How does an antibody grip a surface that sets greasy patches beside a cluster of acids? Hydrocarbon side chains favour burial, whereas carboxylates give up their water reluctantly unless offered hydrogen bonds or positive charge. That is the problem posed by this HTH arsR-type domain-containing protein from Actinomycetes.

Target sequence: MLADPTRLQLAGLLLDEEQSVSELATQLGKPVPAVSQHLAKMRMARLVTTRKVGTSVLYRVENGHVRQLVIDTIGHVEHLLDDVPAHHRAEGSAS

Starting antibody Fv: VH: EVQLVESGAEVKKPGSSVKVSCMASGGTFLLYSYSWVRQAPGQGLEWMGGINALLGKANYAQKFQGRVTITADASTSTVYMELSSLRSEDTAVYYCARHKRYASPRYPAAALGVWGQGTTVTVSS VL: QSALTQPASLSGSPGQSITISCSGSSSNIGYGDYVSWYQQHPGKAPKLIIYDVSKRPSGVSDRLSGSKSGTTASLTISGLQAEDEADYYCSSAAGDGTAVFGGGTKLTVL

The predicted pose of the binder on its target:
């Protein structure tokens, strides 16, 4: 689930703050429907949950265990970046 | 434990550009957002912009839009700020700071918990 | 001009309490609870002393407290000491993903 770059970025954005799909889409620079599909998959996997506030639906990480999983995953990805040759980083958006 | 170490002082001519670096040590670079804040001699603090390291996405204060570029390089744990078309009014100490909250560009100055030592940039003819 | 208004200077005697105000608008201080305060001694980088309106980072004295009412935030320093003499800045997130600082307050301890 978190091996997908977009879902990892979404999980990272939700670590300390709940957000709407439109707010997340703006921050990622991606269409709302695409972000909504990622969030739906993450919700089915119980990585995120939702709360209604008026007409808005806010997403948050499911619990403290998921929060720690996301932190550890980002740390692992960062370690892998130190091991990746520079020419792969120059093309890195294709992964 | 966590440190932000900025590059050395710069003396620049009007119309040129400066690029200041900020190397983070301690902790996971990608978990945080970083801000650049400047202070002209005898003046207050001025937020210039910030960057979410995980997204590589920057936000800028309107005053600096079009002159400032903030970037991050996770492989070296370094944030950069480049200011172009320099004027004498740009003479200041330039601070990098790490956001206390994880990865949230919405609130970059809300809690800047770790600060670099500051980089003096002097713009003179 | 700063989007957040602070008094330019304040003074107090050792042992006294003082309060520094920070006045903004609905688009910054009134937007959520994202107010911070910084202390800056001469020649030093700023230090975070209050975040999220009223929370103290580890190692910051409980003599320092923060609060907010409407669009005005306040920093209170009780039991004033010589080392409290510094410049103080408030800051707030804005709803557009940017941030603003106050103009700063020079606190003198007499």
């Amino acid at each position: 689930m978190l091996a997908d770059p977009t879902r990892l970025q979404l999980a990272g954005l939700l670590l300390d703050e709940e957000q709407s799909v439109s707010e997340l889409a703006t921050q990622l620079g991606k269409p709302v429907p695409a972000v909504s599909q990622h969030l739906a998959k993450m919700r089915m996997a119980r990585l995120v949950t939702t709360r209604k506030v008026g007409t808005s639906v806010l997403y948050r990480v499911e619990n403290g265990h998921v929060r720690q999983l996301v932190i550890d995953t980002i740390g692992h990805v960062e370690h892998l970046l130190d091991d990746v040759p520079a020419h792969h980083r120059a093309e890195g958006s294709a992964s | 434990e966590v440190q932000l170490v900025e590059s050395g002082a710069e003396v620049k001519k009007p119309g040129s550009s400066v690029k200041v670096s900020c190397m983070a040590s301690g902790g996971t670079f990608l978990l945080y957002s970083y801000s650049w804040v400047r202070q002209a001699p005898g003046q207050g603090l001025e937020w210039m912009g910030g960057i979410n390291a995980l997204l590589g996405k920057a936000n800028y204060a309107q005053k600096f839009q079009g002159r400032v570029t903030i970037t991050a390089d996770a492989s070296t744990s370094t944030v950069y700020m480049e200011l172009s078309s320099l004027r004498s009014e740009d003479t200041a100490v330039y601070y990098c700071a790490r956001h206390k909250r994880y990865a949230s560009p919405r609130y970059p100055a809300a809690a800047l918990g770790v600060w670099g030592q500051g980089t003096t940039v002097t713009v003179s003819s | 001009q700063s989007a957040l208004t602070q008094p330019a200077s304040l003074s107090g005697s050792p042992g006294q309490s003082i309060t520094i105000s920070c006045s903004g608008s609905s688009s910054n201080i009134g937007y959520g609870d994202y107010v911070s305060w910084y202390q800056q001694h001469p020649g030093k980088a700023p230090k975070l002393i209050i975040y999220d309106v009223s929370k103290r980072p580890s190692g910051v004295s409980d003599r320092l407290s923060g609060s907010k009412s409407g669009t005005t935030a306040s920093l209170t320093i009780s039991g004033l000491q010589a080392e409290d003499e510094a410049d103080y800045y408030c800051s707030s997130a804005a709803g557009d993903g940017t941030a603003v600082f106050g103009g700063g307050t020079k606190l003198t301890v007499l």

All the structures here, and all effects on binding, come from computer prediction, with nothing measured in a laboratory. Numbering runs sequentially along each chain. Antibody residues carry the prefix VH or VL, and unprefixed residues belong to the target.

At the start, CDR-H1 lies against helical I71, I74 and E78, while CDR-H2 meets Q9, L13 and Q27. CDR-H3 reaches the acidic loop around D16 and E17, along with nearby E23.

## VH 55 and 105

What happens when VH L55I and VH P105R enter the starting design? The modelled interaction gets stronger. In CDR-H2, VH I55 keeps leucine's contacts with Q9 and L13 but exchanges Q27 for the greasier L28, and VH L54 gains a backbone hydrogen bond to Q9. In CDR-H3, proline's packing on L13 and Q27 gives way to an arginine that only grazes E17, Q19, E23 and Q27, though its charge plausibly suits these acids. Either mutation could be responsible, and both pass into the current lead.

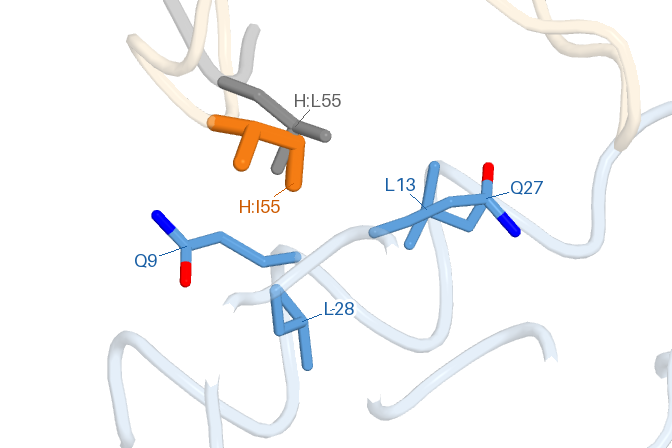
VH L55I beside Q9, L13, Q27 and L28, with the old side chain gray, the new one orange and target residues blue. Throughout, dashed lines are the polar contacts of just the one model drawn; the discussion ignores those that don't recur across predictions.

## VH 31 and 105

How do two tyrosines, VH L31Y and VH R105Y, fare? They leave the modelled interaction much weaker. VH Y31 retains leucine's contacts with I71 and I74, adding G75 and a hydrogen bond to the I71 backbone, but neighbouring VH T28 loses I74. VH Y105 merely brushes L13 and Q27. Crowding in CDR-H1 or the missing charge may outweigh the new bond.

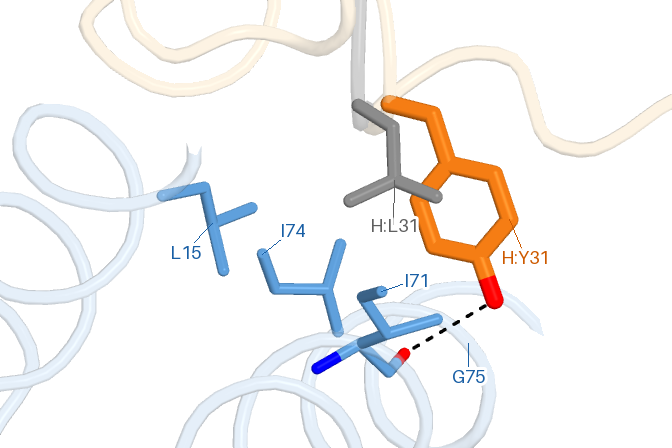
VH L31Y with L15, I71, I74 and G75.

## Phenylalanine and alanine

And VH L31F with VH R105A? Again the modelled interaction is far weaker. VH F31 covers the same isoleucines as leucine, and VH A105 rests against Q27. VH T28 loses I74 with either ring, suggesting that bulk disturbs it, but both mutants also remove the arginine. The current lead stands.

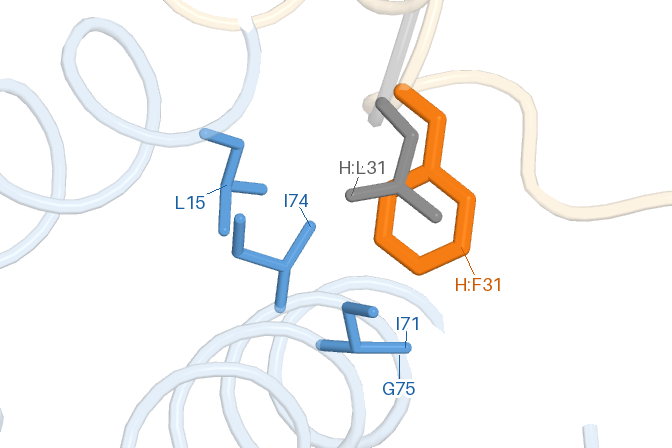
VH L31F with L15, I71, I74 and G75.

## Two glycines

What do VH R101G and VH S104G do to CDR-H3? Together they strengthen the modelled interaction. VH 101 only skims D16 before and after, while VH 104 trades serine's hydrogen bond with E17 for a backbone bond to Q19. Glycine allows backbone angles that other residues resist, which may help the loop settle. This mutant becomes the current lead.

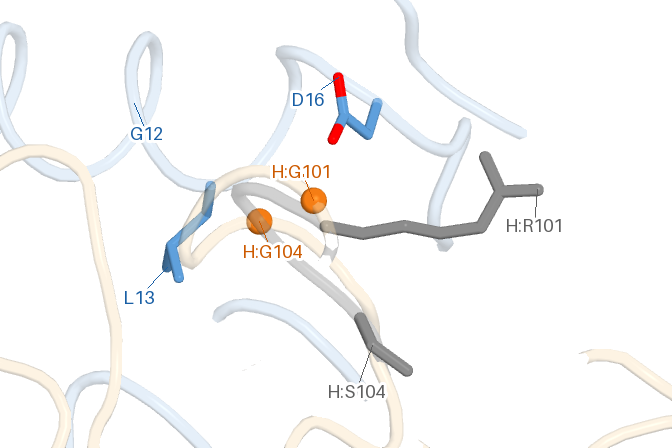
VH S104G and VH R101G near G12, L13 and D16, with the old binder laid onto the new pose.

## VH 30 and 106

What about two small hydroxyl side chains, from VH L30T and VH R106S? The modelled interaction weakens. VH T30 adds a hydrogen bond to E78 but gives up leucine's packing on I74 and E78. VH R106 forms salt bridges with E17 and E23, whereas serine offers only a hydrogen bond to E17, and VL Y34 loses its packing there too. New contacts by VH T28 and VH L54 apparently cannot compensate.

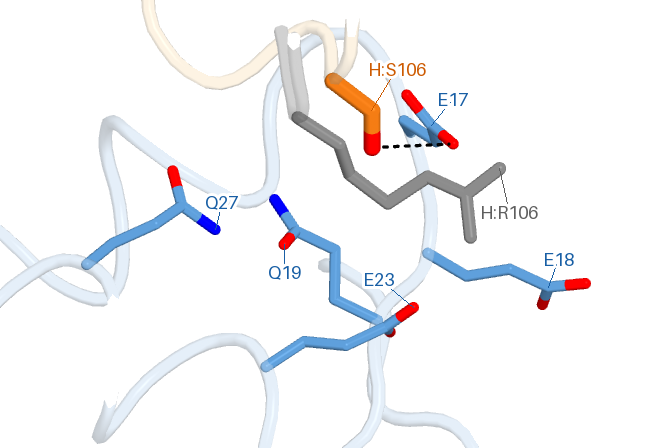
VH R106S with E17, E18, Q19, E23 and Q27.

## VH 30 and 104

What follows from VH L30P with VH G104L? The modelled interaction becomes much weaker, and the complex cannot be placed reliably, so there are no new contacts to read. Proline lacks the amide hydrogen that VH L30 probably donates to E78. Leucine may also be too large where VH G104 brings its backbone against the target.

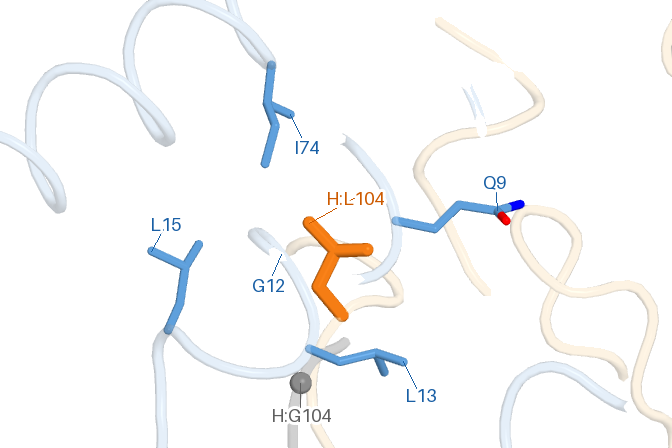
VH G104L with Q9, G12, L13, L15 and I74.

## VH 99 and 100

What is the effect of VH H99S and VH K100Y, at the start of CDR-H3? The result is a stronger modelled interaction, although neither position holds a steady target contact before or after. Further along, VH G104 exchanges its Q19 bond for backbone-to-backbone hydrogen bonds with D16 and E17, and VH R105 now packs against E17, forming a salt bridge. The pair probably works indirectly by reshaping the loop. Both mutations join the current lead.

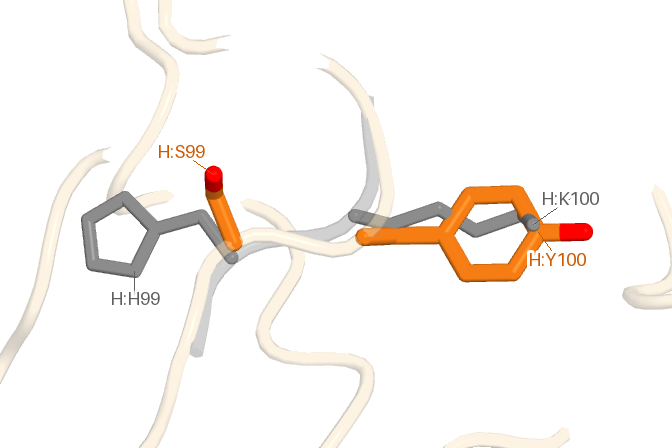
VH H99S and VH K100Y, with no target residue close enough to draw.

## VH 54 and 102

Where do VH L54M and VH Y102E take us? To a much weaker modelled interaction. VH M54 adds packing on L8 but loses the backbone bond to Q9. VH E102 makes a salt bridge with R67, yet surrenders tyrosine's packing on L15, D16, R67 and I71 and its backbone bond to D16. VH R105 also lets go of E17. An ion pair seems a poor exchange for that broad coverage.

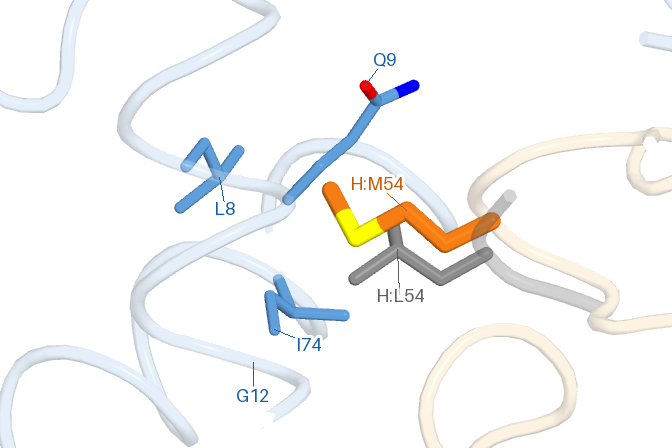
VH L54M with L8, Q9, G12 and I74.

## VH 54 and 104

How does the target receive VH L54F and VH G104S? The modelled interaction weakens sharply. Like methionine, VH F54 reaches L8 and forfeits the bond to Q9. VH S104 presses against L13, L15 and D16 in place of glycine's backbone bonds, and VH R105 disengages from E17. Even a small side chain may hold this loop out of position.

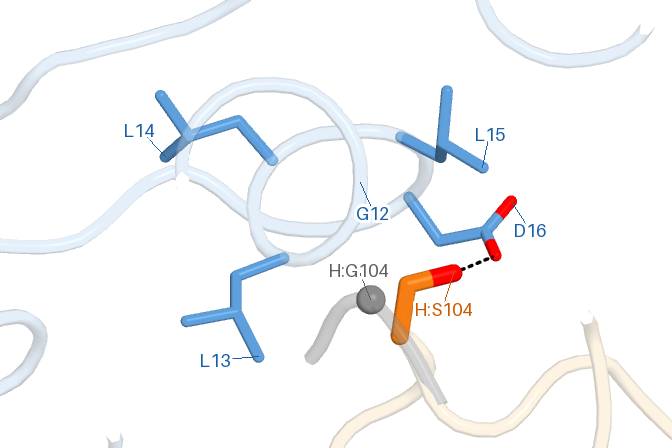
VH G104S with G12, L13, L14, L15 and D16.

## VH 30 and 101

Suppose we combine VH L30I with VH G101W? The modelled interaction gets far weaker. VH I30 reproduces leucine's contacts, and VH W101 packs against D16, which glycine only skims. However, the pose shifts: VH L31 leaves I71, and VH L54 trades packing on Q9 and I74 for G12 and L13. The bulky tryptophan is the likelier cause, though it is not tested alone.

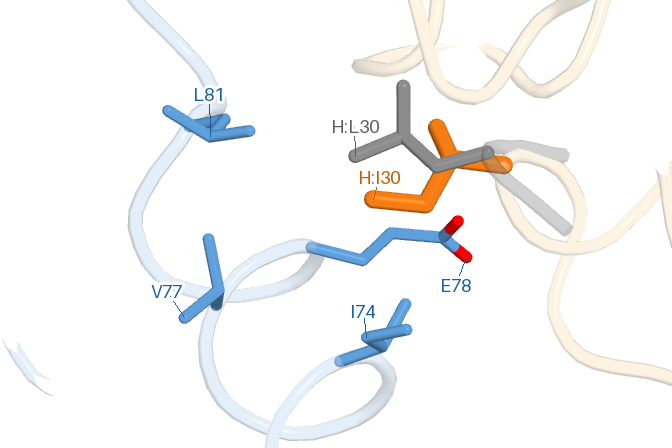
VH L30I with I74, V77, E78 and L81.

## VH 28 and 105

What comes of VH T28M with VH R105K? A large weakening of the modelled interaction. Threonine's packing on I74 and E78 dwindles to glancing methionine contacts. VH K105 keeps the charge but not the salt bridge to E17, while VH R106 loses its own bridge to E17 and VH G104 its bond to D16. Arginine's flat, multi-donor guanidinium group may matter beyond its charge.

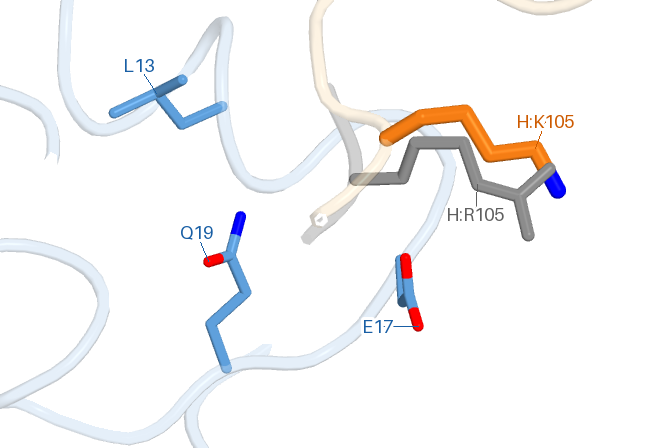
VH R105K with L13, E17 and Q19.

## VH 33 and 104

What if VH G104S is paired with VH S33A? This mutant's modelled interaction is weaker than the current lead's. VH 33 has no lasting target contact either way. VH S104 hydrogen-bonds to D16, but glycine's backbone pairing disappears, as do the VH Y102 bond to D16 and the VH R105 bridge to E17. Seeing similar damage with different partner mutations points towards the serine.

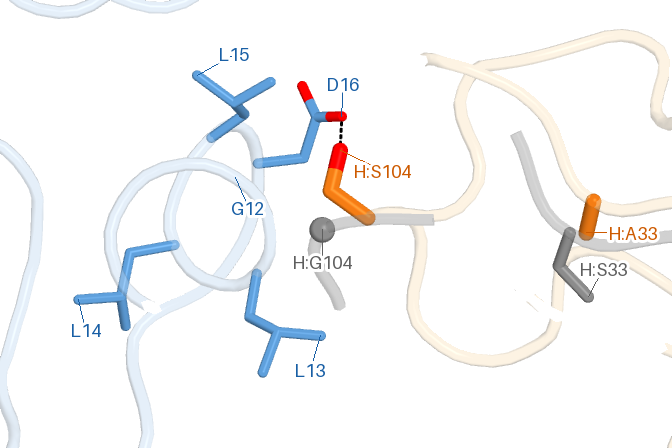
VH G104S and VH S33A, with G12, L13, L14, L15 and D16.

## VH 54 and 101

How about VH L54P and VH G101E? Here the modelled interaction is much weaker. VH P54 preserves the backbone bond to Q9 but none of leucine's packing on Q9 and I74. VH E101 places negative charge beside D16, where repulsion is expected. CDR-H1 loosens as well, with VH T28, VH L30 and VH L31 each shedding a contact.

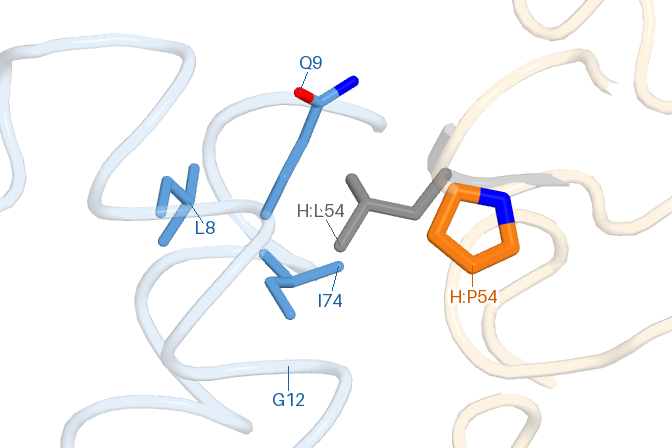
VH L54P with L8, Q9, G12 and I74.

## VH 55 and 105 revisited

What if VH I55L and VH R105P restore two starting residues? The modelled interaction grows far weaker. VH L55 misses L28. VH P105 lies against E17 and Q19 but cannot form a salt bridge, and the backbone bonds from VH G104 to D16 and E17, and from VH R106 to E17, vanish. This supports the earlier pair of mutations without separating their contributions.

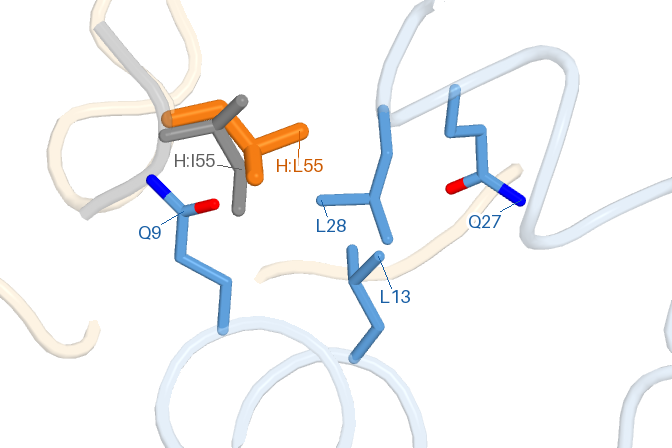
VH I55L with Q9, L13, Q27 and L28.

## VH 102 and 105

What do VH Y102F and VH R105Q bring? They greatly weaken the modelled interaction. Without the hydroxyl, VH F102 retains most of tyrosine's contacts but loses R67. Neutral VH Q105 only brushes E17 and its neighbours, and VH L54 leaves I74. New hydrogen bonds from VH K57 to the T26 backbone and framework VH S75 to R89 seem not to replace the lost salt bridge.

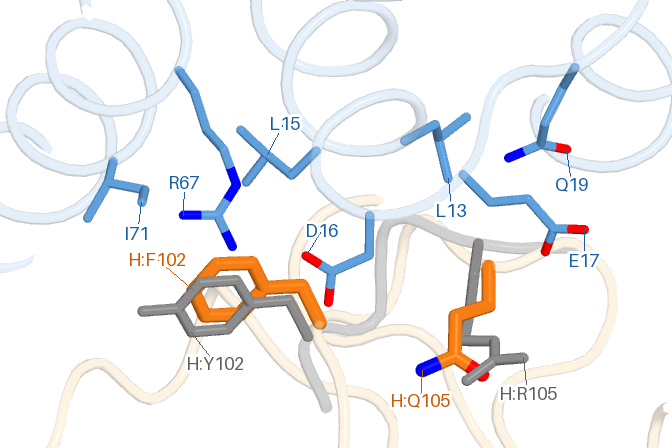
VH Y102F and VH R105Q with L15, D16, E17, Q19, R67 and I71.

## VH 57 and 105

How do VH K57V and VH R105Y compare with the current lead? Their modelled interaction is much weaker. VH 57 touches the target only lightly as either residue. VH Y105 cannot bridge to E17, VH G104 swaps its backbone pairing for a bond to Q19, and VH R106 loses its bond to the E18 backbone. These losses implicate the arginine's removal more than the lysine's.

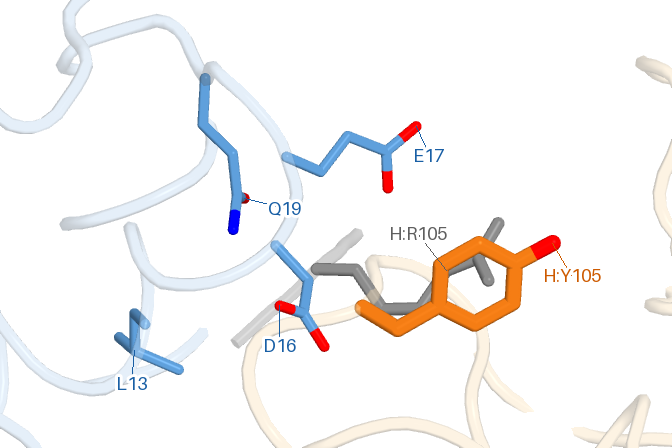
VH R105Y with L13, D16, E17 and Q19.

## What the target asks for

The best design carries VH L55I, H99S, K100Y, R101G, S104G and P105R. Its modelled interaction is far stronger than the starting design's, and its interface is predicted with confidence.

Final sequence: VH: EVQLVESGAEVKKPGSSVKVSCMASGGTFLLYSYSWVRQAPGQGLEWMGGINALIGKANYAQKFQGRVTITADASTSTVYMELSSLRSEDTAVYYCARSYGYAGRRYPAAALGVWGQGTTVTVSS VL: QSALTQPASLSGSPGQSITISCSGSSSNIGYGDYVSWYQQHPGKAPKLIIYDVSKRPSGVSDRLSGSKSGTTASLTISGLQAEDEADYYCSSAAGDGTAVFGGGTKLTVL

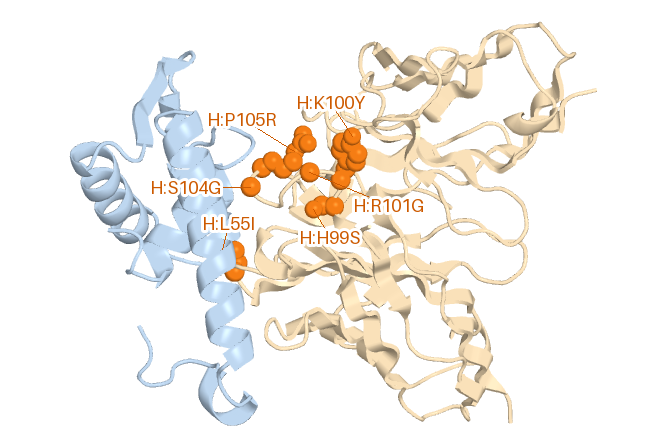
The whole final complex, with the target pale blue, the binder pale orange and side chains that differ from the start as orange spheres.

So what does this target want? Every mutant changes two positions, so single-residue preferences remain inferences. On the helices, the predictions favour modest, mostly aliphatic side chains: VH T28, VH L30 and VH L31 around I71, I74 and E78, VH L54 against Q9 and I74, and VH I55 reaching L13 and L28. VH F29 and VH L30 also offer backbone bonds to E78.

At the acidic loop, they favour VH Y102 spanning L15, D16, R67 and I71, and VH G104 pairing with the target backbone. Arginines at VH 105 and VH 106 meet E17, the latter also reaching E23, with VL Y34 adding a hydrogen bond to E17. Behind them, VH S99, VH Y100 and VH G101 appear to support the loop's shape.

The predictions disfavour rings at VH 31, replacing VH L54 or either arginine, any side chain at VH 104, and bulk or negative charge near D16. An added contact seems worth little when it disturbs the packing and backbone bonds around it.